The surface this binder covers is mostly helical, with hydrophobic side chains set among lysines and arginines. It belongs to an RNA polymerase sigma-70 factor (Bacteroides expansion family 1) from Sphingobacteriaceae, possibly just one domain of it. Every structure and effect on binding here is a computed estimate, not a measurement.

Target sequence: MGTKCTLSDITLTEQLKLGSHLAYTEIYERYFGILYVHACKRMYNHEDARDLVQETFFNLWTRREHLIPEKGVAPYLYRSVRNGLIDLMSKQSICSKYITSLSELSKCSVSITDYPIREHQLAAIIEKEIDALSPRMREVFILSRKQYLSHKEIAEQLHTSELTVKTQIKQALRILRGKLSLIAYLAVLFRIY

Starting minibinder, 81 residues: SDITLAQNLQKGVDFLQAYAAYDDAATKKEYKKFTKANKKFLKQRKAKLKKTKNKEDRADYKNEIAVGKEMARLFKILLKL

Modelled complex:
């Protein structure tokens, strides 16, 4: 990752521990864009993503004495963004067994790189999110995806229009896929470190 | 030409963004771009792993390979949903 460096990340981390503002600025310039991309492409709210990355760098400065120069700064930065994303999801009421498990693991020094999310765990997350849909949206989604009714059949059964059914299915899929994308992104971040 | 980990991750994020927007045409387009880049990335890293003796470099290449494989696996699962 740092392929254009006149100073190594190890050297910059040593200088940062000693209070070098120049080292801090260089680290910021190297990592802000990458971390911002990793943090915010999932979220519609770019301000939250920017705040997360800026807070990560504020904490890097404040806690600089705890850094391990031999490892460089990257492990700290990626873990900080990962933990911040978990916290952000908790505040947005995106609660699932997987997110709770990631939050608990992030408080320990244990790596989870050997325990990738499995298809049945992802399926369980999906079922929980279906249960969290509004009653009407959930009803329409279940009839379509679990009972395989056509839009026309659903509309007849629920005494509504085919257009309404189509719209409600689209809305349900946007909600579900938005949350699944975030979970997949976090799973990839945990794989890195 | 080597594809960096960051560049490969960007391709994965582009797919996830299209998938989250519920745009089937964009999702297909970004999945093709990701698959092409990830295949090349994995091939490059596996070749480097074979030639490298340094233990720390080998661990980094193994980790990068694992990331590319995990993205490929997860995205196939997402496409079923």
């Amino acid at each position: 990752m740092g392929t254009k460096c006149t100073l190594s990340d190890i050297t910059l981390t040593e200088q940062l521990k000693l209070g070098s503002h120049l080292a801090y600025t260089e680290i910021y310039e190297r990592y802000f864009g990458i971390l911002y991309v990793h943090a915010c492409k999932r979220m519609y709210n770019h301000e939250d993503a920017r705040d997360l990355v800026q807070e990560t760098f504020f904490n890097l400065w404040t806690r600089r004495e705890h850094l391990i120069p031999e490892k460089g700064v990257a492990p700290y930065l990626y873990r900080s963004v990962r933990n911040g994303l978990i916290d952000l999801m908790s505040k947005q009421s995106i609660c699932s067994k997987y997110i709770t498990s990631l939050s608990e693991l992030s408080k320990c020094s244990v790596s989870i790189t050997d325990y990738p999310i499995r298809e049945h765990q992802l399926a369980a997350i999906i079922e929980k999110e279906i249960d969290a849909l509004s009653p009407r949206m959930r009803e329409v989604f279940i009839l379509s995806r679990k009972q395989y009714l056509s839009h026309k059949e659903i509309a007849e059964q629920l005494h509504t229009s085919e257009l309404t059914v189509k719209t409600q299915i689209k809305q349900a899929l946007r909600i579900l896929r938005g949350k699944l994308s975030l979970i997949a992104y976090l799973a990839v971040l945990f794989r890195i470190y | 030409s080597d594809i960096t980990l960051a560049q490969n991750l960007q391709k994965g994020v582009d797919f996830l963004q299209a998938y989250a927007a519920y745009d089937d045409a964009a999702t297909k387009k970004e999945y093709k771009k990701f698959t092409k880049a990830n295949k090349k990335f994995l091939k490059q890293r596996k070749a480097k792993l074979k030639k490298t003796k340094n233990k720390e470099d080998r661990a980094d290449y193994k980790n990068e390979i694992a990331v590319g494989k995990e993205m490929a696996r997860l995205f196939k699962i997402l496409l079923k949903l």

The binder's first helix lies along the target's His38, Lys41, Ser181 and Tyr185. The following loop and second helix meet target Arg177, and the third helix runs from Arg191 toward Leu122. Each mutant is made from the baseline, the best design so far, and compared with it.

## Mutant 1: positions 10 and 63

Is Gln10→Ile + Asn63→Tyr an improvement over the baseline for binding the target? Prediction: no, it is a large step backward.

Binder Gln10, in the first helix, only grazes target Val37 and Lys41, as Asn63 in the third does Arg191 and Ile192. With both amides replaced by less polar groups, the binder cannot be placed reliably. Such faint contacts do not explain the loss.

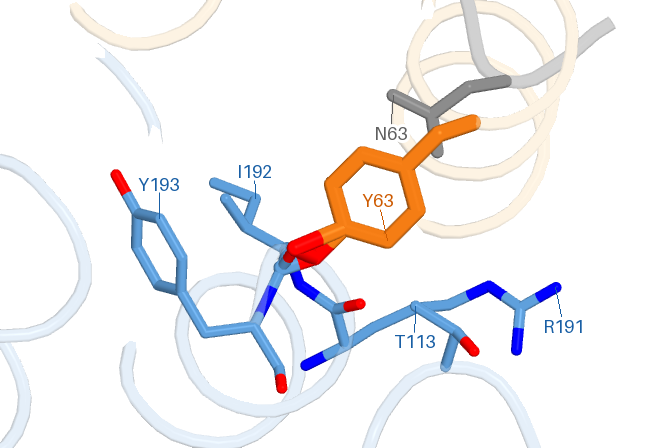
Asn63→Tyr near target Arg191, Ile192 and Tyr193, with the old side chain gray, the new one orange and target residues blue. Throughout, dashed lines are the polar contacts of just the one model drawn; the description keeps to bonds found in a majority of the models.

## Mutant 2: positions 16 and 22

Would Leu16→Ile + Tyr22→Ala bind the target less well than the baseline? Prediction: yes, far less well.

Binder Leu16, in the first helix, rests against target Ser181 and Tyr185, and its backbone hydrogen-bonds to Ser181. Tyr22, in the loop, lies across target Lys170, Leu173, Arg174 and Arg177. The mutant has no dependable binding position. Isoleucine's branching near the backbone or alanine's short reach could be responsible.

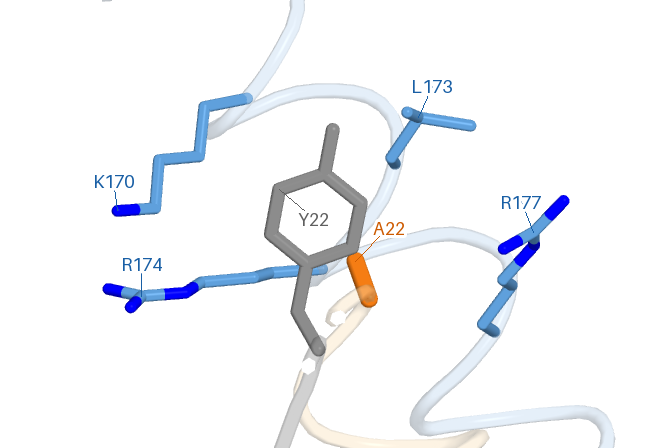
Tyr22→Ala beside target Lys170, Leu173, Arg174 and Arg177.

## Mutant 3: positions 9 and 74

True or false: with Leu9→Ile + Leu74→Phe, the binder no longer binds as well as the baseline. Prediction: true, it binds less well.

Binder Leu9 touches target His38 and Ile192 from the first helix, while Leu74 meets Ile117 from the third. Both stay hydrophobic, yet the modelled arrangement becomes uncertain. Shape may matter at one or both sites.

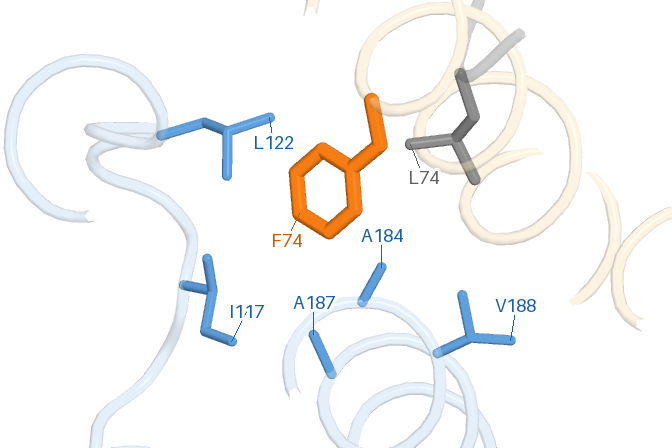
Leu74→Phe among target Ile117, Leu122, Ala184 and Val188.

## Mutant 4: position 78

What is Leu78→Asn likely to do to binding? Prediction: diminish it greatly.

Binder Leu78, late in the third helix, sits against target Leu180. With asparagine, no convincing complex emerges. A polar amide probably pays for shedding water here without finding a hydrogen-bond partner.

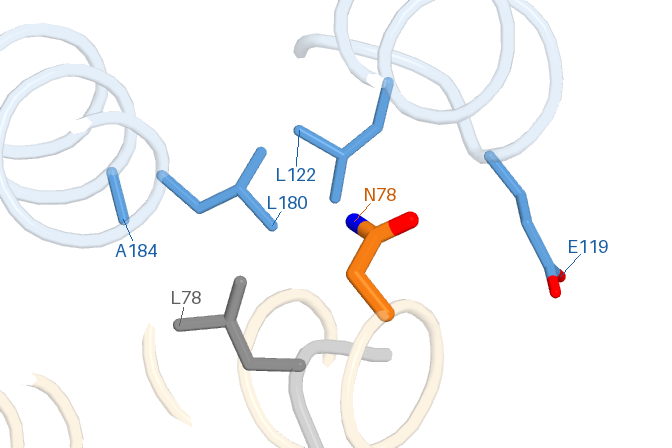
Leu78→Asn laid onto the earlier pose, near target Leu122, Leu180 and Ala184.

## Mutant 5: position 22

Does Tyr22→Asn improve on the baseline? Prediction: yes, it is an improvement.

Where the binder's tyrosine offers only packing, asparagine hydrogen-bonds to target Arg177 and the backbone of Lys170 while still touching Leu173 and Arg174. An amide can both donate and accept hydrogen bonds, which seems to suit this polar patch. Although binder Val13 loses touch with target Lys41, this mutant becomes the baseline.

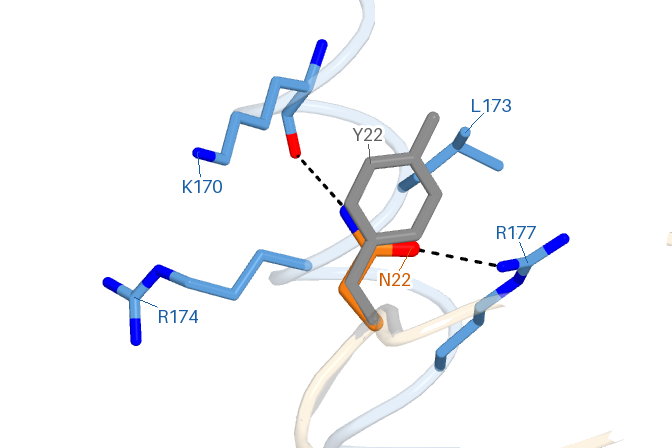
Tyr22→Asn with target Lys170, Leu173, Arg174 and Arg177, the old binder laid onto the new pose.

## Mutant 6: position 10

Would Gln10→His bind less well than the baseline? Prediction: no, about as well.

In the current baseline, binder Gln10 leans on target Ser93, whereas histidine leans on Ile34. Trading one modest contact for another appears to change little, and glutamine stays.

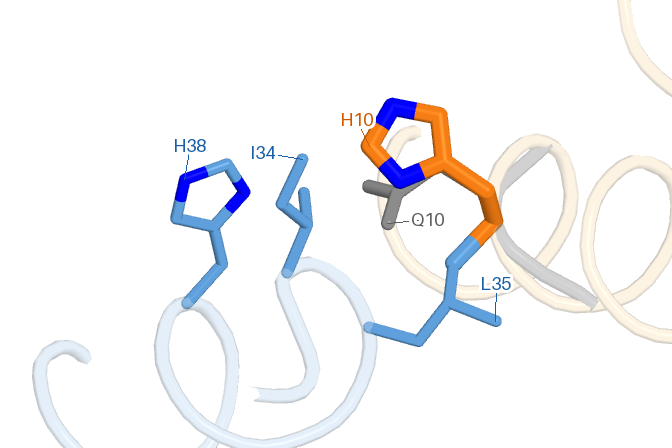
Gln10→His near target Ile34, Leu35 and His38, the old binder laid onto the new pose.

## Mutant 7: positions 17 and 24

True or false: Gln17→Asn + Asp24→Glu leaves the binder holding the target less well than the baseline. Prediction: false, it binds far better now.

In the binder's first helix, Gln17 touches target Cys95, while the shorter Asn17 rests on His38 and hydrogen-bonds to its backbone. In the second helix, Glu24 keeps the salt bridge that aspartate makes with target Arg177. Binder Gln10 also gains contacts with target Gly33 and Ile34, and Ala20 with Ala39. The first helix may be better seated, but neither substitution can be credited alone. Both are carried forward.

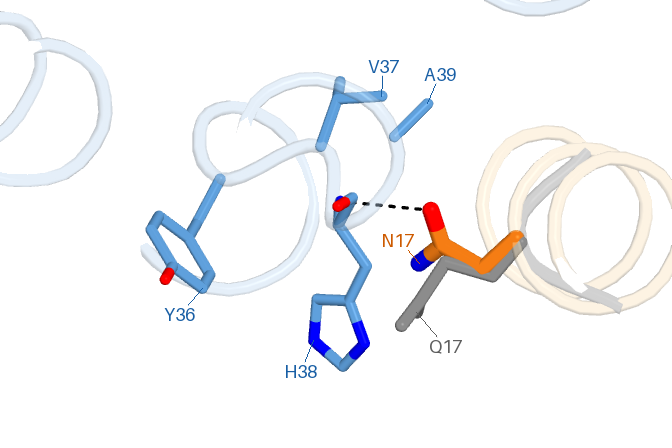
Gln17→Asn beside target Val37, His38 and Ala39, the old binder laid onto the new pose.

## Mutant 8: position 70

How is Glu70→Trp likely to affect binding? Prediction: it should enhance it.

Binder Glu70, in the third helix, lies against target Arg191 without forming a salt bridge. Tryptophan keeps that contact, spreads over Pro116, Ile117, Ala187 and Val188, and hydrogen-bonds to the Ile117 backbone. Its broad ring plausibly covers hydrophobic surface that glutamate leaves unused.

Elsewhere, binder Leu5 gains target Ile192 and Leu9 gains Leu189 and Tyr193, while Gln10 leaves Gly33 and Ile34. Trp70 joins the baseline.

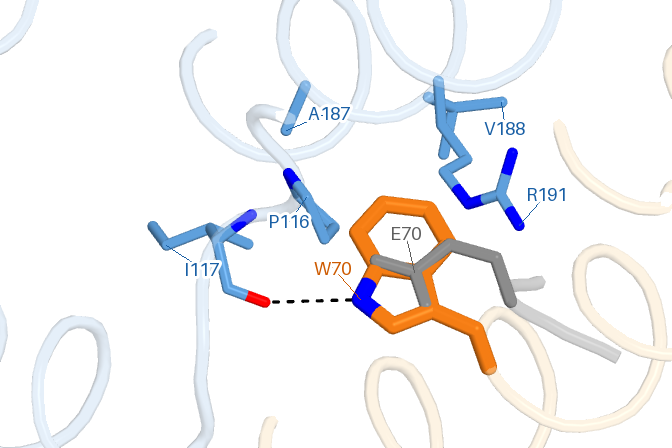
Glu70→Trp among target Pro116, Ile117, Ala187, Val188 and Arg191.

## Mutant 9: positions 13 and 16

Is Val13→Tyr + Leu16→Glu an improvement for binding? Prediction: no, it is a major setback.

Binder Val13 now nestles against target His38 and Tyr185, and Leu16 against Ala184 and Tyr185. The mutant cannot be positioned with any certainty. Tyrosine may crowd the first site, or glutamate may bring charge into a hydrophobic contact at the second.

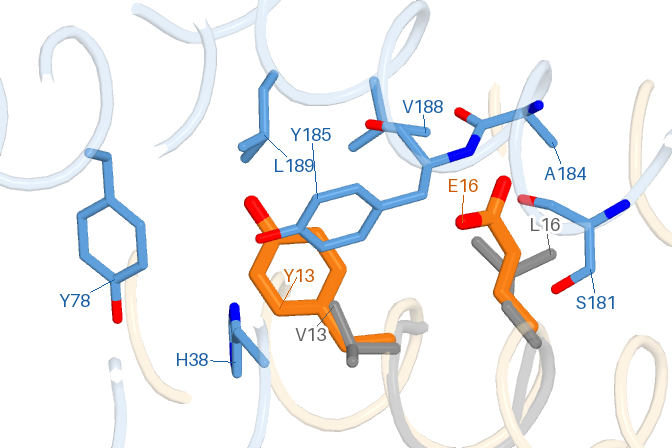
Val13→Tyr + Leu16→Glu laid onto the earlier pose, near target His38, Ser181, Ala184 and Tyr185.

## Mutant 10: position 63

Would Asn63→Ser weaken binding relative to the baseline? Prediction: yes, considerably.

By now, binder Asn63 hydrogen-bonds to target Arg191. Serine, probably too short to do the same, makes no lasting contact. The first helix also loses ground: binder Leu5 and Leu9 part from target Ile192 and Tyr193, and Gln10 loses a hydrogen bond to His38.

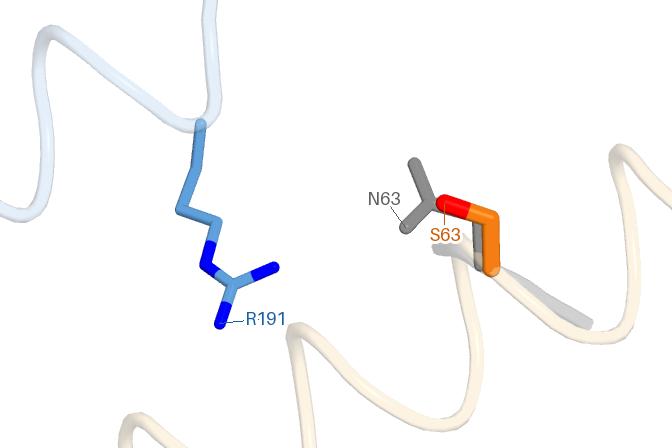
Asn63→Ser beside target Arg191.

## Mutant 11: positions 16 and 75

True or false: with Leu16→Ala + Phe75→Tyr, binding falls below the baseline. Prediction: true, far below.

Binder Ala16 still touches target Ala184 and Tyr185, but the backbone hydrogen bond to Ser181 goes. In the third helix, Phe75 only brushes target Val188, whereas tyrosine contacts Ala184 and hydrogen-bonds to its backbone. The binder shifts, gaining some contacts but pulling Leu5 off target Ile192 and Leu9 off Leu189 and Tyr193. A new hydrogen bond, it seems, need not repay a disturbed fit.

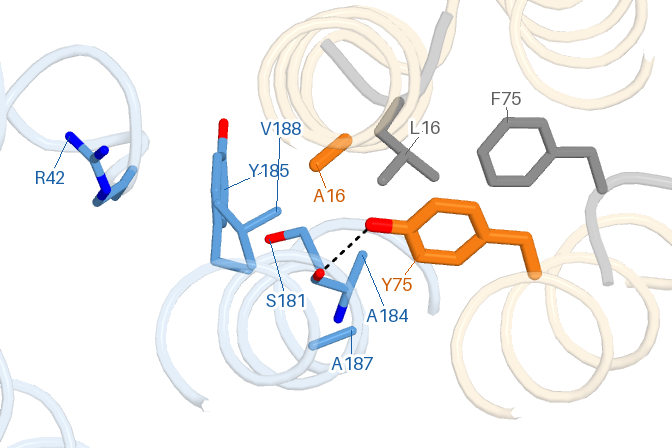
Leu16→Ala + Phe75→Tyr near target Ser181, Ala184, Tyr185 and Val188.

## Mutant 12: position 78

What would Leu78→Val do to binding? Prediction: likely reduce it sharply.

Valine loses the binder leucine's contact with target Leu180 and only skims Leu122 and Ala184. Together with the asparagine result, this suggests that the position needs leucine's reach as well as its hydrophobicity.

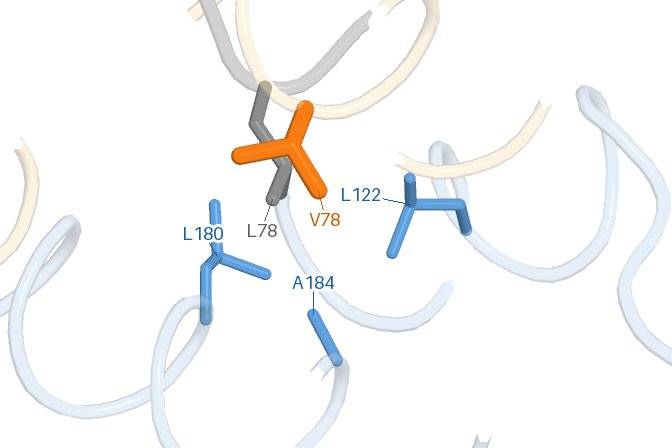
Leu78→Val among target Leu122, Leu180 and Ala184.

## Mutant 13: position 5

Does Leu5→Tyr make a better binder than the baseline? Prediction: no, a much poorer one.

Binder Leu5, early in the first helix, rests on target Ile192. Tyrosine keeps that contact and adds Arg42, but the binder moves. Its Leu74 and Leu81 gain target Leu122 and Ile126, while Leu9 loses Leu189 and Tyr193 and Gln10 loses its hydrogen bond to His38. The larger ring may be levering the helix out of place.

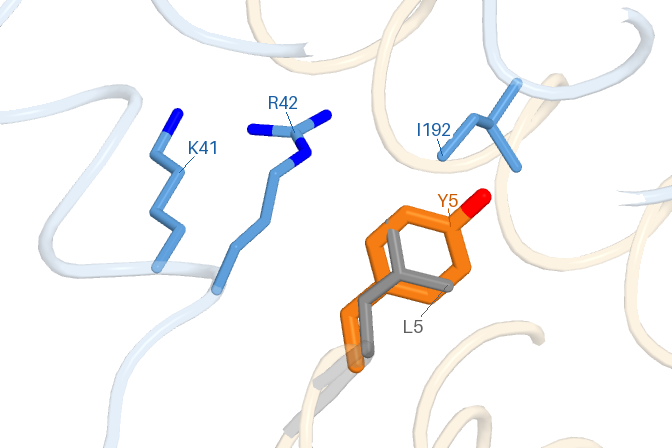
Leu5→Tyr near target Lys41, Arg42 and Ile192, the old binder laid onto the new pose.

## Mutant 14: positions 16 and 24

Would Leu16→Gln + Glu24→Lys bind less well than the baseline? Prediction: yes, by a wide margin.

No trustworthy placement is found. Glutamine puts a polar group where binder Leu16 meets target Ala184 and Tyr185, and lysine replaces the salt-bridge partner of target Arg177 with a like charge. Either could account for the result.

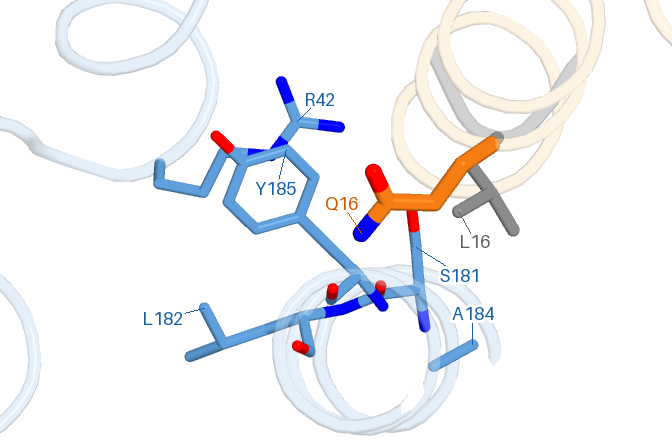
Leu16→Gln laid onto the earlier pose, near target Ser181, Ala184 and Tyr185.

## Mutant 15: position 19

True or false: Tyr19→His costs the binder some of its hold on the target. Prediction: true, it binds far less well.

Binder Tyr19, in the first helix, lies against target Arg177. Histidine does too, and adds a hydrogen bond to Ser181. However, binder Leu16 loses its backbone bond to that serine, and Asn22 loses touch with target Arg174. Histidine may compete for the serine, a cost that new contacts from binder Arg73 and Leu74 apparently do not offset.

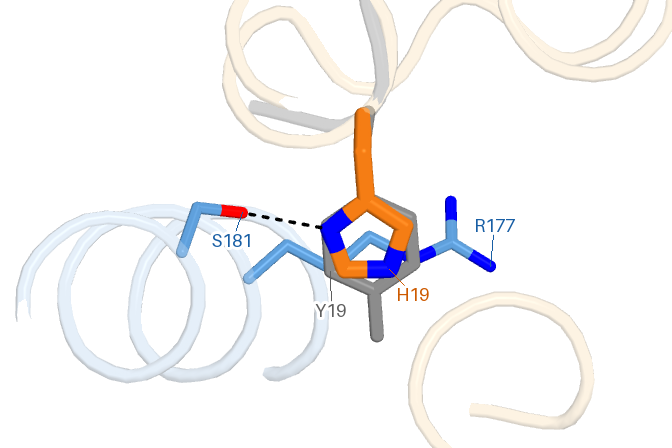
Tyr19→His with target Arg177 and Ser181, the old binder laid onto the new pose.

## The resulting design

The best design overall is mutant 8, carrying Gln17→Asn + Tyr22→Asn + Asp24→Glu + Glu70→Trp. It is predicted to bind far better than the start, with a confidently modelled interface.

Final sequence: SDITLAQNLQKGVDFLNAYAANDEAATKKEYKKFTKANKKFLKQRKAKLKKTKNKEDRADYKNEIAVGKWMARLFKILLKL

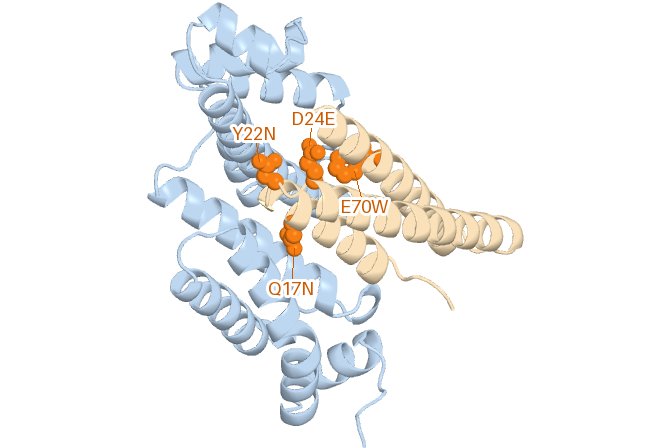
The whole final complex, with the target pale blue, the binder pale orange and side chains that differ from the start as orange spheres.

## What this target wants

The predictions favor a hydrophobic center. Binder Trp70 covers the patch around target Ile117 and Val188, Leu78 reaches Leu180, and Leu5 and Leu9 meet Ile192. Binder Val13 and Leu16 lie against target Tyr185. Every mutant that changes Leu16 fares far worse, though each carries a second substitution.

Around that center, they favor polar partners for the target's arginines: binder Asn22 and acidic Glu24 for Arg177, Asn63 for Arg191, and Asn17, which in the final model hydrogen-bonds to Arg42. Tyrosine is preferred to histidine at binder position 19, while position 10 accepts glutamine or histidine.

They argue against shorter side chains at binder positions 63 and 78, an aromatic ring at 5 and, less certainly, a positive charge at 24. They also count against new contacts that come at the expense of the first helix's fit along target Ser181, Leu189 and Tyr193.